The target was the Gp37 protein from Negativicutes.

Target sequence: MIIPERLINCLKKEIEIAVKDYRLKAENQEDKPVTVYAQHIPDENFDNDSYYPLVIVSLQKVEDAELSEGNGSTATIGLTIGVHGEDELAWMDLLSIMERIRQRVLIFRKLDKRFRLLLLTKWETIEAQPYPFWFGYGTLVYQIAQPNEQMDWDNVKIKMEDTSNE

Starting minibinder: HLSAEEVRERMEAEFAGINRFFLNIALKAVRYQAERNGVEFRSPEELEESVLRLLESFAKVMGFRFRRRR

Backbone model:
Amino acid sequence: MIIPERLINCLKKEIEIAVKDYRLKAENQEDKPVTVYAQHIPDENFDNDSYYPLVIVSLQKVEDAELSEGNGSTATIGLTIGVHGEDELAWMDLLSIMERIRQRVLIFRKLDKRFRLLLLTKWETIEAQPYPFWFGYGTLVYQIAQPNEQMDWDNVKIKMEDTSNE
Amino acid sequence: HLSAEEVRERMEAEFAGINRFFLNIALKAVRYQAERNGVEFRSPEELEESVLRLLESFAKVMGFRFRRRR
Repeated sequence: MIIPERLINCLKKEIEIAVKDYRLKAENQEDKPVTVYAQHIPDENFDNDSYYPLVIVSLQKVEDAELSEGNGSTATIGLTIGVHGEDELAWMDLLSIMERIRQRVLIFRKLDKRFRLLLLTKWETIEAQPYPFWFGYGTLVYQIAQPNEQMDWDNVKIKMEDTSNE
Repeated sequence: HLSAEEVRERMEAEFAGINRFFLNIALKAVRYQAERNGVEFRSPEELEESVLRLLESFAKVMGFRFRRRR
């Protein structure tokens, strides 16, 4: 199934647009662009500070429900937003990056003409921030295509006839 | 007196499902904060407890799960 891969790539591009020209407020950092990663967690063999500021776009789950009883099939996407800074203005950078992404995804809810954002989004910060790292988390739920059931008319007819002969 | 690597190895041995990226961040943060505040850990277990609290905070929000082995 290519749906999760397409959704992740489309969303990565939207987030990149949302944060493209963001400039860090924290003074003790080189002004680096926000880097958006698809599913990939930075290799710990590199200096972890070099990956910040970052957004990680991850598939959390896919759920299938009856179309008549809910939103059909959905994909839940987790966004990890991380900023590194010893200056406490890094906290403001975290919130600003999160808000830019939140605004963009709420404005442009349809991706690739086939994925629709449901209004089930959550935006959270970590209760105990791991200073000098600052993290937030976004949860996005997208409605995705659900294939139709392949029907076996012969089996259905046999079962109905058996029940009638009771 | 354990190095960061030794604490990491102990925690990965004690828990299943630990996210290595966040474990490394938690270790860095705990040691940075302790040094900044002039706090010394009295035992390796005290350091591990502080790291575990951060990992639990991450797990609560970021959707990964880990548990103590056996």

All structures and outcomes described here came from model predictions, and none was measured in an experiment.

In round 1, S57I was predicted to hinder binding severely. Ser57, on the binder's third helix, had only grazed the target's Ile126, Glu127 and Ala128. With isoleucine, the binder could not be placed reliably, perhaps because a branched side chain needed more room than this spot offered.

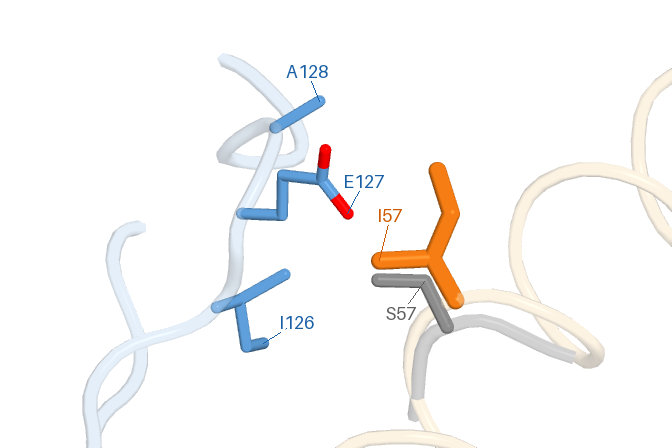
S57I beside the target's Ile126, Glu127 and Ala128, with the old side chain in gray, the new one in orange and target residues in blue. Here and below, any dashes link polar atoms that lie close in one sampled model; a bond that most other predictions lack is treated as absent in the text.

Following F21L in round 2, the binder was expected to bind much less tightly than the best design so far, still the starting one. Phe21, on its second helix, had rested against the target's Ile41 and Phe135. The variant had no dependable bound structure, suggesting that leucine filled this hydrophobic patch less well than an aromatic ring.

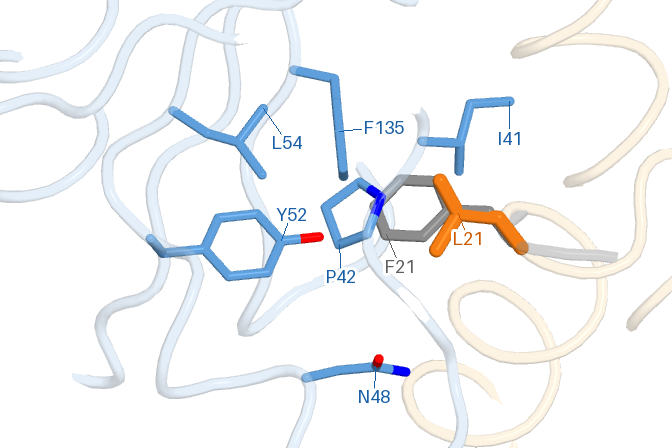
F21L laid onto the earlier pose, near the target's Ile41, Tyr52 and Phe135.

In round 3, the F21W variant's predicted affinity stayed about level. Tryptophan kept the target's Ile41 and traded Phe135 for Phe46 and Ile56, while the binder's Phe22 lost its packing against the target's Thr80 and Phe135. The larger ring seemed to redistribute contacts without net benefit, and Phe21 was kept.

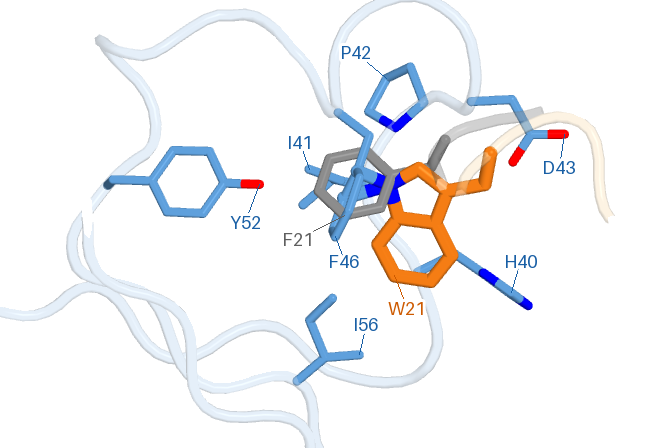
F21W among the target's Ile41, Phe46 and Ile56.

Round 4 paired Y32V with S57P, and predicted affinity diminished. On the binder's second helix, Tyr32 had lain against the target's Glu86, Tyr131 and Pro132, and the shorter valine no longer reached Glu86. The binder's Pro57 made little contact and may have disturbed its helix, since proline lacks a backbone NH. Either substitution could have been responsible.

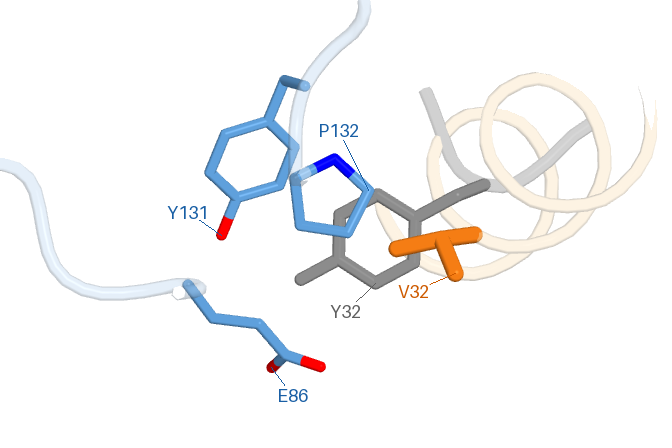
Y32V with the target's Glu86, Tyr131 and Pro132.

Together, K60H and M62N lowered predicted affinity in round 5. On the binder's third helix, Lys60 had formed a salt bridge with the target's Glu127, and Met62 had nestled against the target's Ile126, Phe135 and Tyr137. The variant's placement was uncertain. Giving up either the positive charge or the hydrophobic side chain could plausibly have hurt.

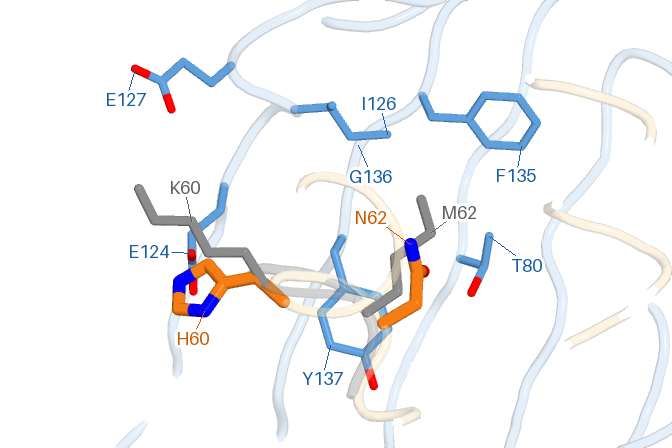
K60H and M62N laid onto the earlier pose, near the target's Ile126, Glu127, Phe135 and Tyr137.

With A29S and G63K in round 6, the binder was predicted to grip the target better. Ala29, on its second helix, had simply touched the target's Pro130. Serine kept that contact and added hydrogen bonds to the backbone of Pro130 and Tyr131, although the binder's Gln33 lost its own bond there. In the loop after the third helix, the binder's Gly63 had made no lasting contact, whereas lysine paired with the target's Glu124 and lay against Tyr137. Either could have contributed, and both were carried into the new best design so far.

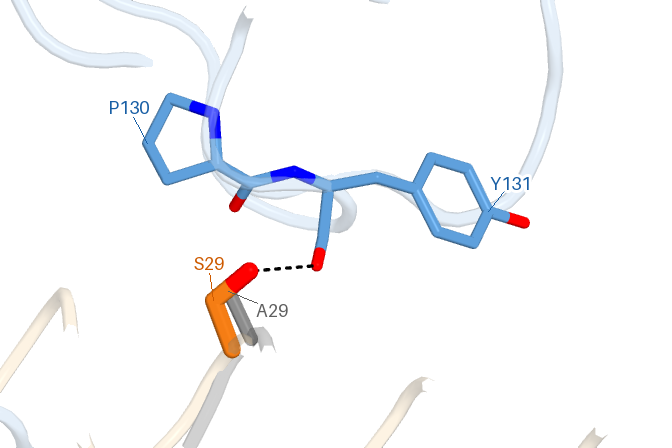
A29S next to the target's Pro130 and Tyr131.

In round 7, F21L with V61A was predicted to hinder binding relative to that design. The binder's Leu21 touched the target's Asp43 and Phe46 but lost the phenylalanine's contacts with Ile41, Ile56 and Phe135. Val61, on the binder's third helix, had spanned the target's Glu124, Thr125 and Ile126, and alanine reached only Ile126. The result agreed with round 2, though both substitutions removed packing.

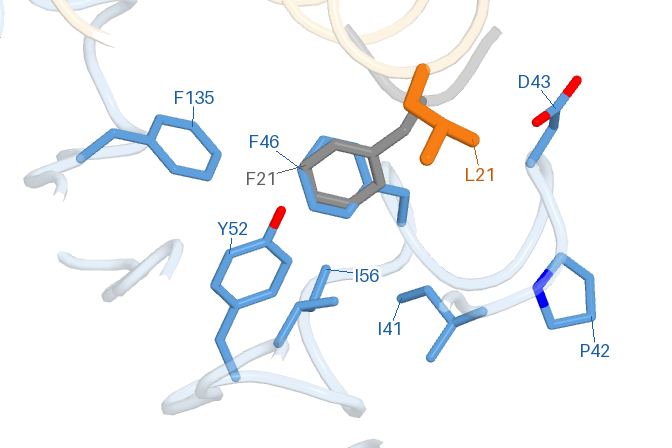
F21L among the target's Ile41, Asp43, Phe46, Ile56 and Phe135.

Following I25N in round 8, the binder was expected to bind less tightly. Ile25, on its second helix, had fitted against the target's Asp47, Pro130, Phe133 and Phe135. Asparagine kept only Phe135 and hydrogen-bonded to the target's Tyr52, apparently a poor exchange in such hydrophobic surroundings.

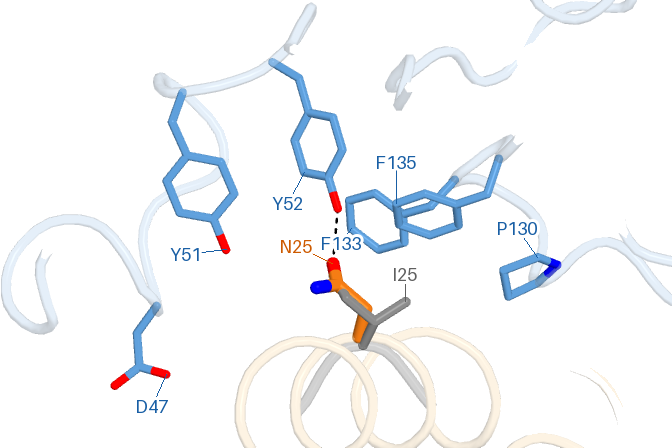
I25N with the target's Tyr52, Pro130, Phe133 and Phe135.

In round 9, the V61W variant's computed affinity sank below that of the best design so far. Tryptophan kept the target's Glu124 and Ile126 and exchanged Thr125 for Glu127, but the binder's Lys63 lost its salt bridge to Glu124. The bulky ring may have fitted poorly against this target strand.

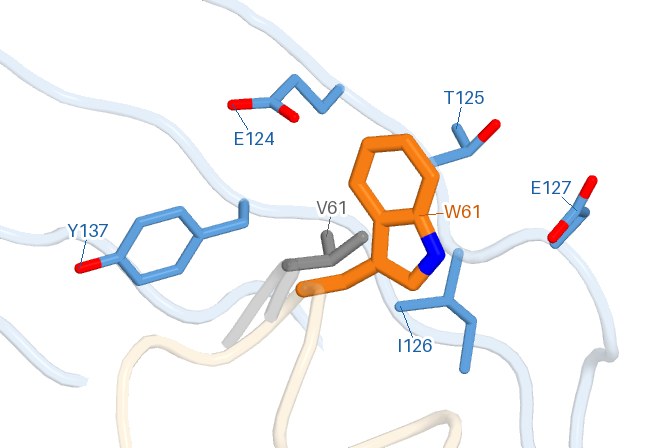
V61W along the target's Glu124, Thr125, Ile126 and Glu127.

Round 10 tested V61F, and predicted affinity diminished. Phenylalanine also touched the target's Glu124 and Ile126 while losing Thr125, but this time the binder's Lys63 kept its salt bridge. Loss of that bridge therefore could not explain both results, and a poorer fit than valine's seemed the likelier common cause.

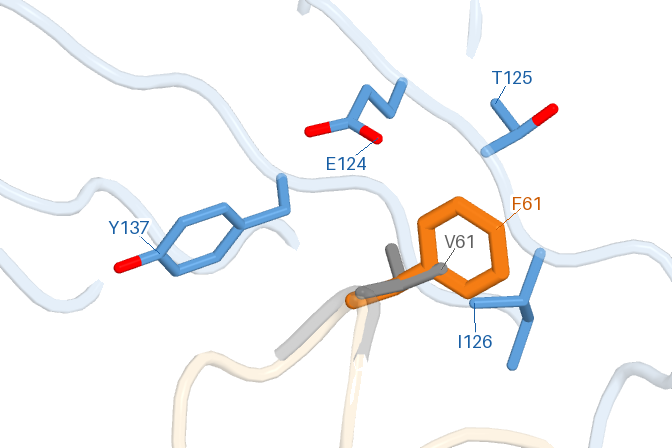
V61F beside the target's Glu124, Thr125 and Ile126.

In round 11, I25W and M62W together lowered predicted affinity. The binder's Trp25 lost the target's Pro130 and gained Phe46, while its Trp62 left Ile126 and Tyr137 for Phe46 and Ile56. The whole binder shifted, pulling its Phe21 and Phe22 off the target's Phe135. The combined bulk was probably too much for the original fit.

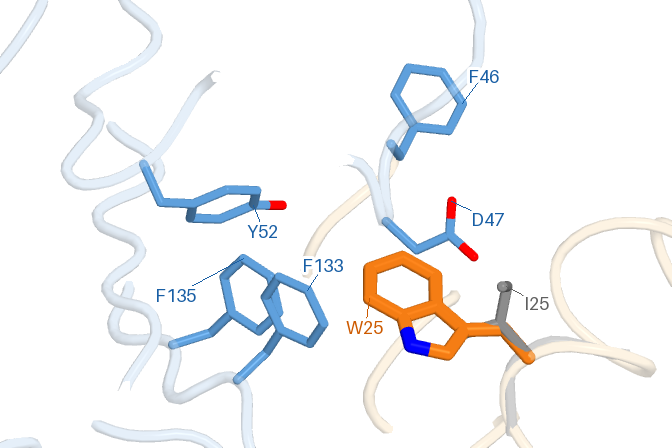
I25W with the old binder laid onto the new pose, near the target's Phe46, Asp47, Phe133 and Phe135.

With R36Q and V61I in round 12, the binder was predicted to grip the target worse. Arg36, on its second helix, had both hydrogen-bonded to and leaned against the target's Tyr131, and the shorter glutamine held no stable contact. The binder's Ile61, though larger than valine, kept only the target's Glu124. The two effects could not be separated.

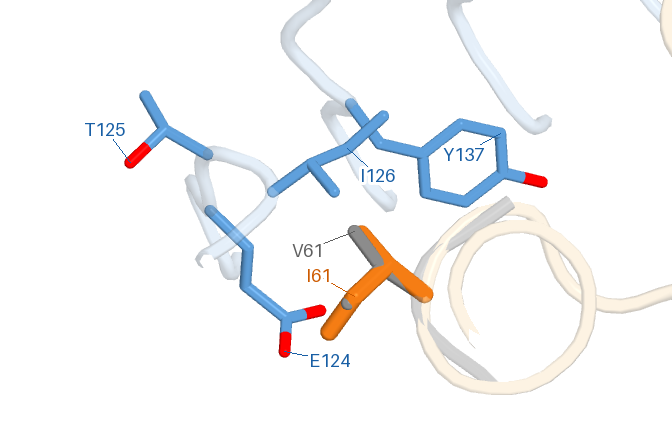
V61I beside the target's Glu124, Thr125 and Ile126.

In round 13, S29W was predicted to hinder binding greatly. The binder's Ser29 had sat close to the target's backbone at Pro130 and Tyr131, and no trustworthy complex emerged with tryptophan. A position that had accommodated alanine and serine likely had no space for so large a ring.

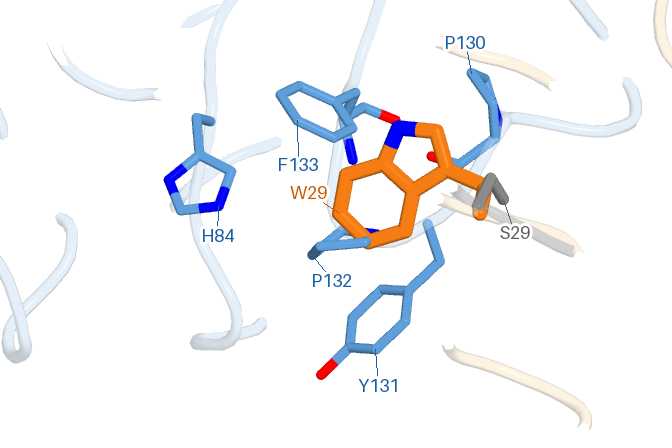
S29W laid onto the earlier pose, near the target's Pro130, Tyr131, Pro132 and Phe133.

Following Q33G and M62E in round 14, weaker binding was expected. Glycine removed the packing of the binder's Gln33 against the target's Tyr131 and may have loosened the second helix. The binder's Glu62 lost methionine's hold on the target's Ile126, Phe135 and Tyr137, consistent with a charge being unwelcome there. Its neighbor Lys63 also let go of the target's Glu124 and Tyr137.

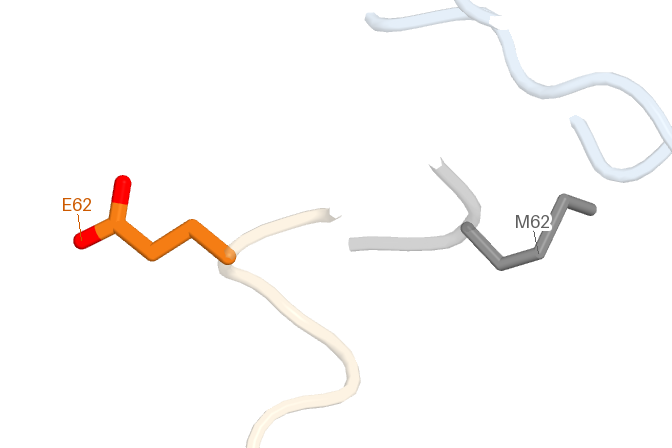
M62E with the old binder laid onto the new pose and no target residue close enough to be drawn.

In round 15, the A4R variant's predicted affinity rose above that of the best design so far. Ala4, on the binder's first helix, had made no persistent contact. Arginine reached the target's Asn45 with a hydrogen bond and Asp47 with a salt bridge. A long, positive side chain appeared to suit this acidic stretch, and the substitution was carried forward.

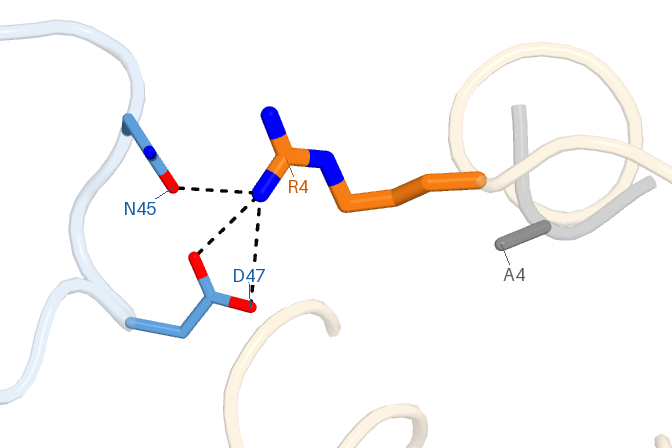
A4R with the target's Asn45 and Asp47.

Round 16 introduced F58L, and predicted affinity improved over the A4R design. On the binder's third helix, leucine kept the phenylalanine's contacts with the target's Ile126 and Pro130 but gave up Phe135. Meanwhile the binder's Met62 gained the target's Thr80, Ile126 and Gly136, so the smaller residue may have let the methionine settle more closely. This became the best design so far.

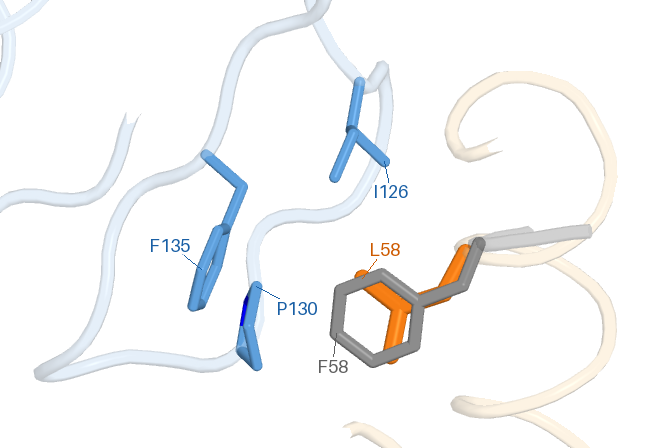
F58L among the target's Ile126, Pro130 and Phe135.

In round 17, R36K left predicted affinity essentially unchanged. Lysine preserved the hydrogen bond to the target's Tyr131 without arginine's packing against it, suggesting that a long hydrogen-bond donor was sufficient. The binder kept Arg36.

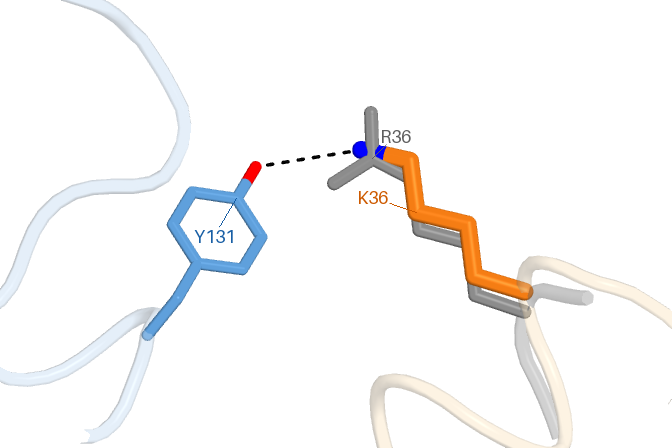
R36K next to the target's Tyr131.

With R20K and M62Q in round 18, the binder was predicted to grip the target worse. Arg20, on its second helix, had no regular partner, and lysine only brushed the target's Glu44. The binder's Gln62 hydrogen-bonded to the target's Thr80 and the backbone of Gly136 but lost methionine's packing against Ile126 and Phe135. That loss was a plausible cause, though it was not tested alone.

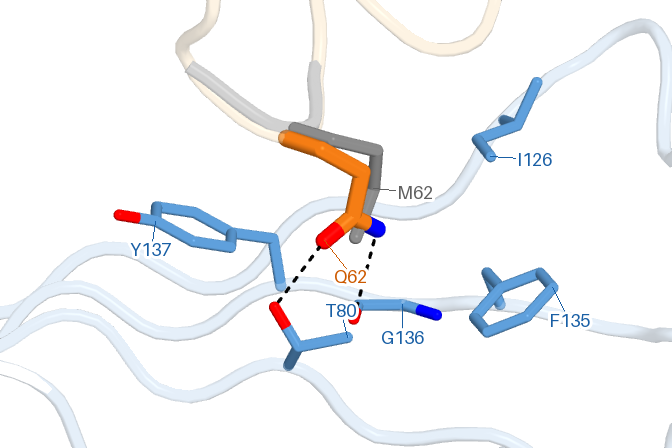
M62Q with the target's Thr80, Ile126, Phe135, Gly136 and Tyr137.

In round 19, I25V was predicted to be roughly binding-neutral. Valine lost the target's Asp47 but kept Pro130, Phe133 and Phe135, which suggested that the hydrophobic contacts mattered most here. The binder kept Ile25.

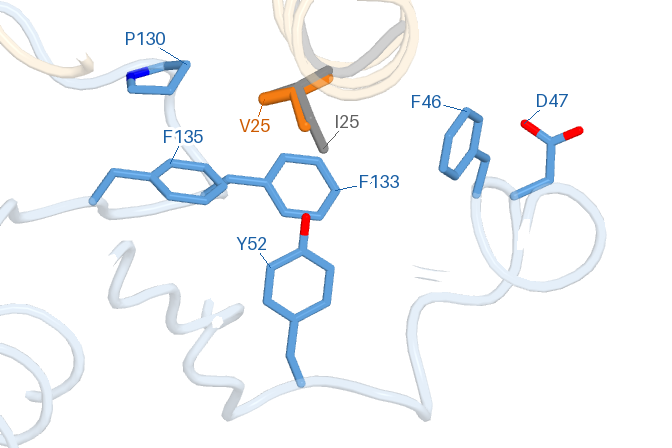
I25V among the target's Asp47, Pro130, Phe133 and Phe135.

The best design overall came from round 16 and carried A4R, A29S, F58L and G63K. Its interface was modelled with confidence, and it was predicted to bind far better than the starting design.

Final sequence: HLSREEVRERMEAEFAGINRFFLNIALKSVRYQAERNGVEFRSPEELEESVLRLLESLAKVMKFRFRRRR

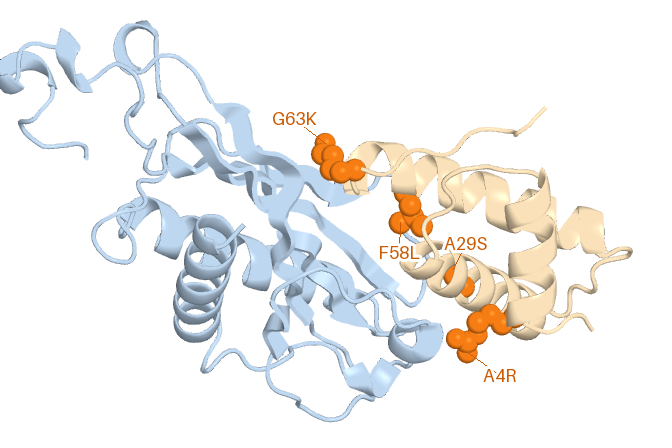
The final complex, with the target in pale blue, the binder in pale orange and side chains that differ from the start as orange spheres.

The predictions favored a snug hydrophobic center over the target's Phe46, Ile126, Pro130, Phe133, Phe135 and Tyr137. On the binder, this meant an aromatic ring at 21, isoleucine or valine at 25, leucine rather than phenylalanine at 58, valine at 61 and methionine at 62, although methionine was only ever replaced alongside another substitution. Small residues suited binder positions 29 and 57, where serines hydrogen-bonded to the target's backbone. The binder's Tyr32, Gln33 and an arginine or lysine at 36 covered the target's Tyr131.

Around that center, the predictions favored positive side chains within reach of target acids, with the binder's Arg4 meeting Asp47 and its Lys63 meeting Glu124. They argued against extra bulk at binder positions 29, 57 and 61, leucine at 21, and polar replacements at 25 or 62, even when these formed new hydrogen bonds.